Student: The target is Na(+)-translocating NADH-quinone reductase subunit F: MEFTEEELHYMAMNFIGEELQKMGFEFLAVNSKLKKHPQFVTYKKNEKNIFVLVQASLPPDDYTRLPAIASKMVAHAREQDARVWFAGVGITHADDLSRKPVKGEAYKLLFNGFNFLS

The starting nanobody, numbered sequentially like the target, is: EVQLVESGGGLVQPGGSLRLSCAASGFTFEDDLNIHWVRRAPGKGEELVARLFAFIGNTYYADSVKGRFTISADISKNTAYLQMNSLRVEDTAVYYCARDKDGDEALISVNPDLHWGQGTLVTVSS

A model of the two together, with the target as the first chain:
Amino acid sequence: MEFTEEELHYMAMNFIGEELQKMGFEFLAVNSKLKKHPQFVTYKKNEKNIFVLVQASLPPDDYTRLPAIASKMVAHAREQDARVWFAGVGITHADDLSRKPVKGEAYKLLFNGFNFLS
Amino acid sequence: EVQLVESGGGLVQPGGSLRLSCAASGFTFEDDLNIHWVRRAPGKGEELVARLFAFIGNTYYADSVKGRFTISADISKNTAYLQMNSLRVEDTAVYYCARDKDGDEALISVNPDLHWGQGTLVTVSS
């Protein structure tokens, strides 16, 4: 059974949220709804806030490809004196990276680090 | 009609405890609930007391209440809570719960518009 777009979005956001917490960030905002951006706004003392875009992608899509909203987000964050990071997360079947994930079977998350858009 | 209804306030002695409830009406809480507890004391502005981002299990507490207050939610009961222990006179305030408004905008600001409850009064006095 295939994952829904919302489920894939949540999987990517959960992964990135944990990564951000490991890096010592606090959260000022968390937006999990599809088509709402940014997914996270982070705070760390003596640093600018970061608007974090998270996008789940399935094979064969390039999970490092910037989302369409990227340029608008940079302008939006600039108005609030904040930076923008992009976290692309590929989600695949564990057995074959070219294969889509299946509910109830092992899957793999692909993440090549944050892309600093500003 | 979408409403948040606070309850559980009252008069309590210093060192006492209260549990505030924030019940949703006209909508249901989901697993990605963002809920805020804010208080307004006489002669003072608003203070964010606690915040829960349920999706990632993240909580915030003001320094003035850390270790004494606990925010939580029971999604199945459509209710969020603020457990307040070791209450002090300085905790006297009207306590409001609030949630992020559901808007049409795709780009969300750092300070999203909030939907507020009506408040419940907590008085800590000997």

Tutor: Every structure and outcome here is inferred from computational predictions, not measured.

Student: How does the binder fare with F55Y/G103N/E105D?

Tutor: F55 in CDR2 rests against target Y10, M13, N14, V30 and S32, while the backbones of G103 and E105 in CDR3 hydrogen-bond to target K36. The candidate roughly ties in silico, so the starting design remains the parent sequence. Y55 trades some packing for a hydrogen bond to the target's Y10 backbone, and both CDR3 bonds survive, with N103 adding another to K36. These extra bonds bring no evident net benefit.

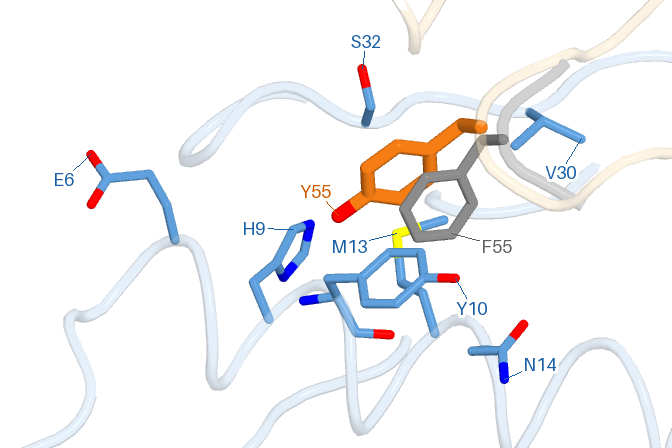
F55Y beside target Y10, M13 and S32, with the old side chain gray, the new one orange and target residues blue. Throughout, dashed lines are the polar contacts of just the one model drawn; the description keeps to bonds found in a majority of the models.

Student: What about T28K/F55A/A106I?

Tutor: T28 in CDR1 has no stable contact, F55 covers the target's Y10/M13 patch, and A106 in CDR3 pairs backbones with target H37. This candidate underperforms badly in silico. K28 stays free and I106 keeps the pairing, but A55 makes only a backbone hydrogen bond to target N14. Lost hydrophobic packing is a plausible cause, though not isolated.

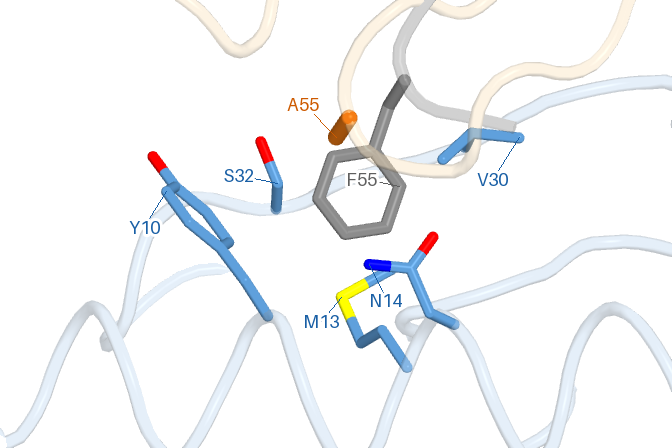
F55A near target Y10, M13 and N14.

Student: And F55L alone?

Tutor: It replaces the same ring on that patch, outperforms the parent sequence in silico and is carried forward. L55 touches only target Y10 and M13, but binder D32 now packs against Y10 and hydrogen-bonds to it. Leucine may preserve the useful hydrophobic contact while letting CDR1 settle closer.

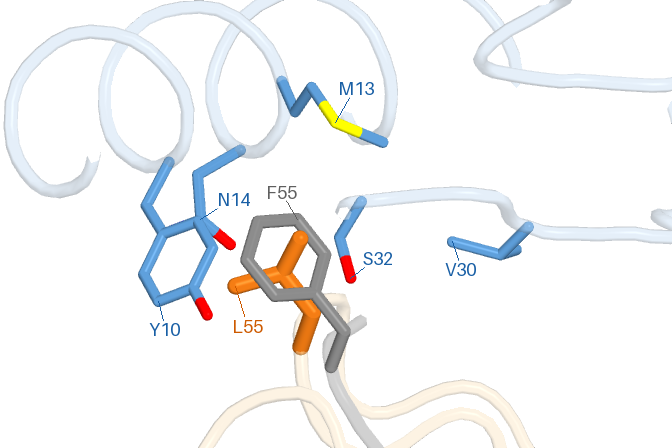
F55L among target Y10, M13, N14, V30 and S32.

Student: What happens with N34Y/L55N/G103Y?

Tutor: N34 in CDR1 hydrogen-bonds to the target's V30 backbone, L55 meets target Y10 and M13, and G103 bonds to target K36. In silico, the candidate underperforms by a wide margin and has no reliable placement. Crowding at 34 or polarity at 55 could be responsible, but there are no trustworthy contacts to check.

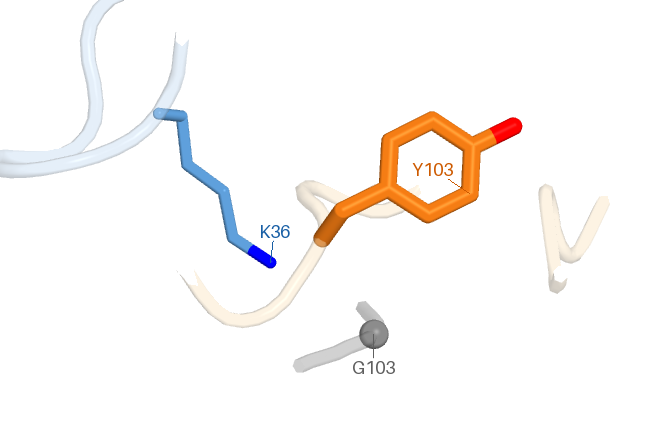
G103Y near target K36, with the variant laid onto the earlier design's pose.

Student: How about F53W/G103E/L107S?

Tutor: F53 in CDR2 lies along the target strand from F27 to V30, G103 bonds to target K36, and L107 in CDR3 leans on the target helix at I69, K72 and H76. This set greatly underperforms in silico, leaving the binding geometry uncertain. Tryptophan may be too bulky for the strand, or serine too small and polar for the helix.

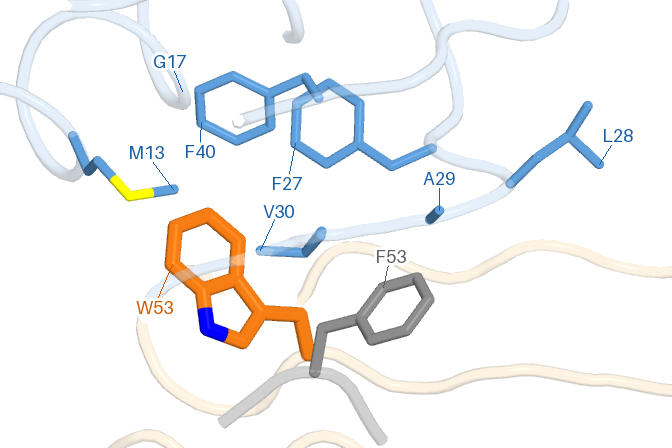
F53W beside target F27, L28, A29 and V30.

Student: What does E105D/I108L/S109G do?

Tutor: In CDR3, E105 bonds to target K36, and S109 grazes target H76 and Q80. I108 packs against target N31, K36 and H37, with its backbone bonded to H37 and H76. The candidate outperforms in silico and becomes the parent sequence. The backbone bonds persist, L108 no longer packs against H37, and G109 also brushes target A29, V41 and F51. Different branching and a flexible glycine may seat the loop better, but no substitution can take sole credit.

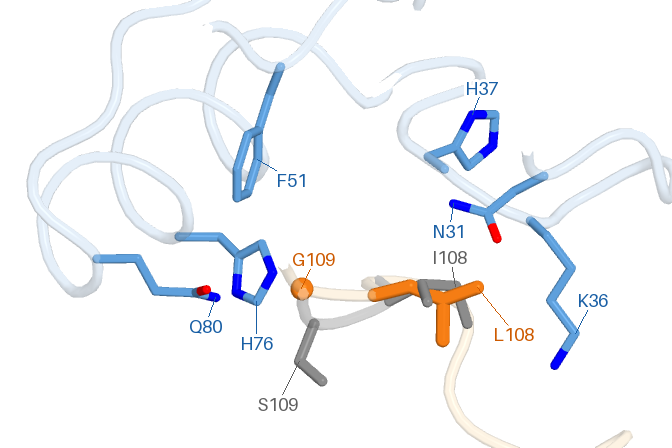
I108L/S109G with target N31, K36, H37, F51, H76 and Q80.

Student: And G103T/V110I/N111E?

Tutor: G103 bonds to target K36, V110 touches target F51 and bonds through its backbone to target Q80, and N111 has no lasting partner. Outperforming in silico, this candidate takes over as the parent sequence. T103 keeps its bond, I110 adds packing against target V41 and Q80, and E111 skims target L28. Binder L108 also shifts its packing from target K36 to H37. Fuller hydrophobic contact is one possible explanation, but the substitutions are not separated here.

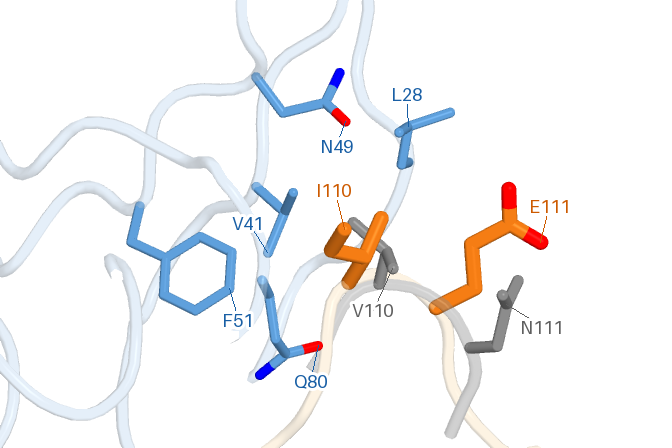
V110I/N111E near target L28, V41, F51 and Q80.

Student: What comes of N34M/D104E/A106E?

Tutor: N34 and A106 bond to the backbones of target V30 and H37 respectively, while D104 just reaches target K36. The result underperforms severely in silico, with no dependable docking. Methionine cannot reproduce asparagine's side-chain hydrogen bond, which may matter, although either glutamate could contribute.

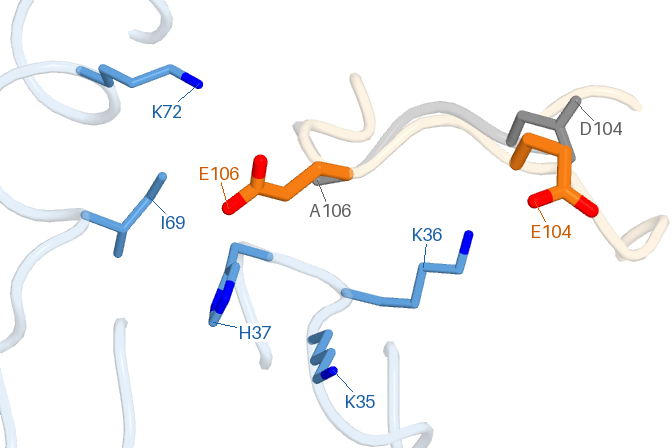
D104E/A106E near target K35, K36, H37 and K72.

Student: How does F53V/L107Y/L108I compare?

Tutor: F53 covers the target's F27 to V30 strand, L107 meets target I69 and H76, and L108 sits against target N31 and H37. It heavily underperforms the parent sequence in silico, and its position on the target is unresolved. Valine probably covers less of the strand, and tyrosine might crowd the helix.

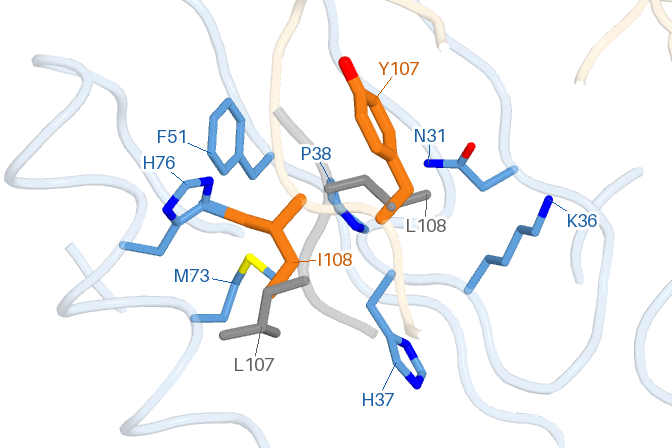
L107Y/L108I with target N31, H37, M73 and H76.

Student: What about L55V/D104N/L107H?

Tutor: L55 contacts target Y10 and M13, D104 grazes target K36, and L107 contacts target I69 and H76. Here too the candidate underperforms sharply in silico, without a credible bound arrangement. Shorter valine and more polar histidine may weaken separate hydrophobic contacts at once.

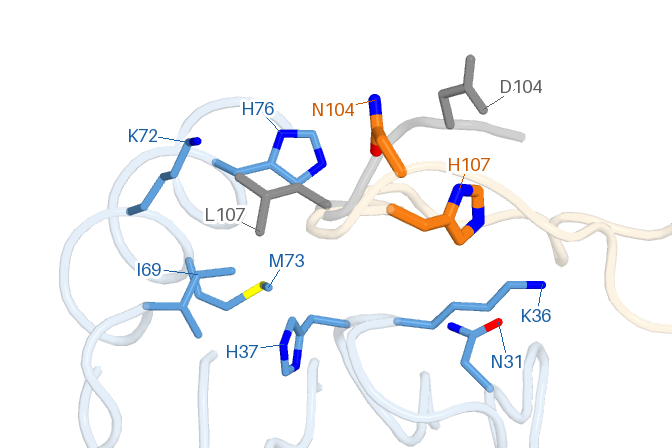
D104N/L107H near target K36, I69, K72 and H76.

Student: And L55F/A106D/L108I?

Tutor: L55 rests on target Y10 and M13, A106 and L108 pair backbones with target H37, and L108 also packs against target N31 and H37. The combination underperforms markedly in silico, although the CDR3 backbone bonds remain. F55 touches more of the target, but binder D32 loses target Y10, and binder R51 moves its bond from the target's F27 backbone to L28. The D32 loss fits the idea that leucine leaves room for CDR1, though the other substitutions may share the blame.

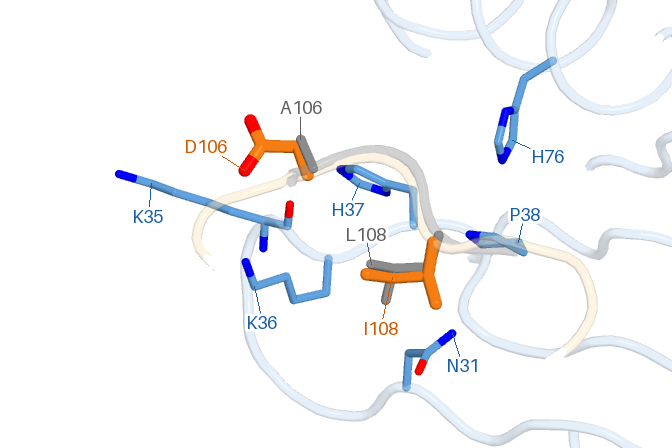
A106D/L108I beside target N31, K35, K36 and H37.

Student: What happens with D31P/L33V/K101A?

Tutor: D31 and L33 in CDR1 and K101 in CDR3 make no persistent target contact. The candidate performs about level in silico, and the parent sequence stays. The replacements also remain off the interface, which probably explains the tolerance.

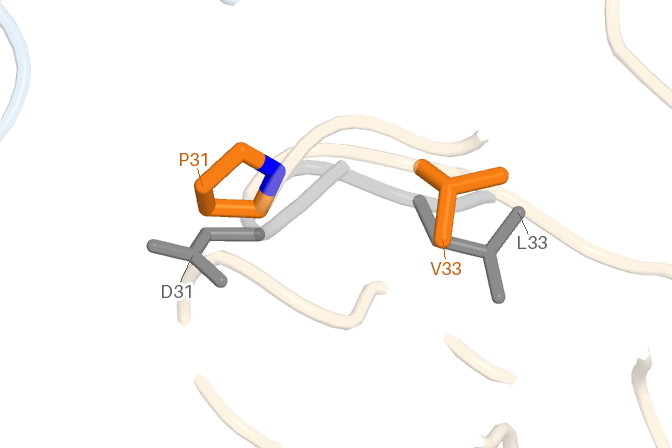
D31P/L33V, with no target residue close enough to draw.

Student: How does F53Y/L55F/I110V fare?

Tutor: F53 lies along target F27 to V30, L55 on target Y10 and M13, and I110 against target V41, F51 and Q80. In silico it underperforms by a large margin. Y53 hydrogen-bonds to the target's L28 backbone but packs against less of the strand, and V110 loses target V41. With F55 back, binder D32 again loses target Y10. The CDR2 changes plausibly disturb the fit, but their shares are unknown.

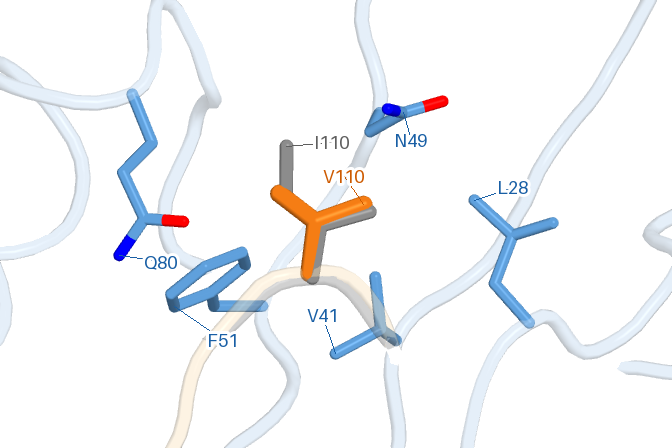
I110V near target V41, F51 and Q80.

Student: What does N34T do by itself?

Tutor: N34 supplies the hydrogen bond to the target's V30 backbone. The substitution underperforms in silico and is dropped. T34 only brushes V30, suggesting that threonine, though polar, lacks the reach to make that bond.

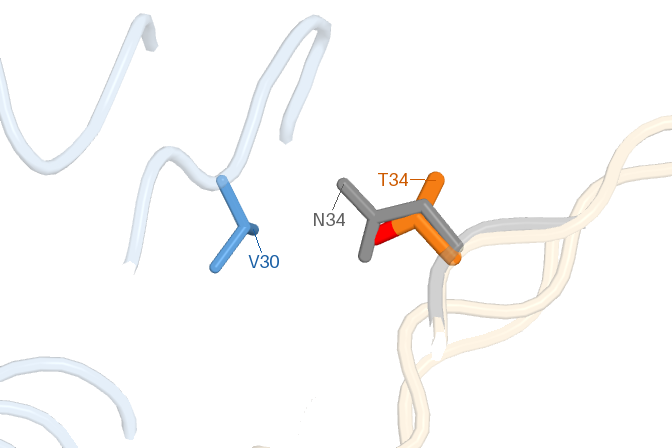
N34T beside target V30.

Student: And I110V by itself?

Tutor: I110 packs against target V41, F51 and Q80. The candidate roughly matches the parent sequence in silico, so I110 stays. V110 loses V41 but keeps the rest, including its backbone bond to Q80. The earlier G103T/V110I/N111E gain therefore probably owes something to 103 or 111, though their contacts do not explain it. Likewise, the F53Y/L55F/I110V loss probably comes from CDR2.

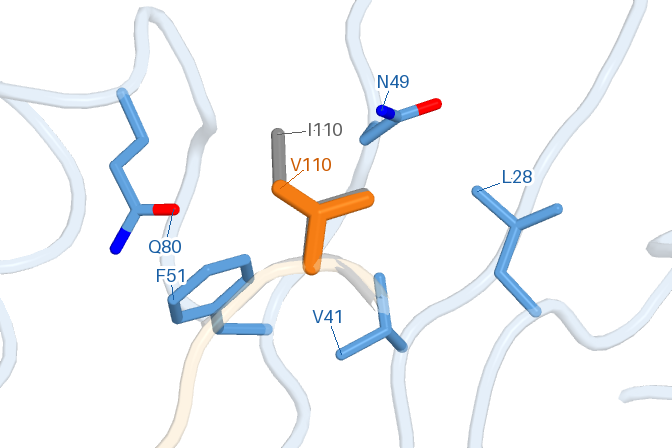
I110V with target L28, V41, N49, F51 and Q80.

Student: Which design comes out best overall?

Tutor: The one carrying F55L/G103T/E105D/I108L/S109G/V110I/N111E, which far outperforms the start in silico and has a confidently predicted interface: EVQLVESGGGLVQPGGSLRLSCAASGFTFEDDLNIHWVRRAPGKGEELVARLFALIGNTYYADSVKGRFTISADISKNTAYLQMNSLRVEDTAVYYCARDKDTDDALLGIEPDLHWGQGTLVTVSS

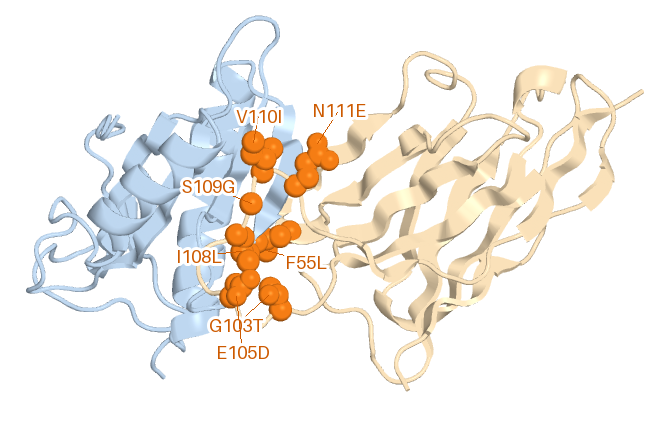
The whole final complex, with the target pale blue, the binder pale orange and side chains that differ from the start as orange spheres.

Student: So what does this target want from a binder?

Tutor: The predictions favor closely fitted hydrophobic side chains alongside hydrogen bonds to the target's backbone. In CDR2, F53 and I56 cover the target strand around F27 and V30, and leucine at 55 suits target Y10 and M13 better than an aromatic ring. In CDR1, asparagine at 34 reaches the target's V30 backbone, while acidic E30 and D32, never varied, form salt bridges with target K33.

CDR3 holds target K36 and H37 largely through its backbone, which may be why 103 and 105 accept several side chains. The favored loop has leucine at 107 against the target helix, L108 together with G109, and isoleucine or valine at 110 against target F51.

Avoid threonine at 34. Candidates that replace F53, A106 or L107, or put a small residue or asparagine at 55, all underperform greatly in silico, though always with other substitutions present. Extra contacts alone do not guarantee stronger predicted binding.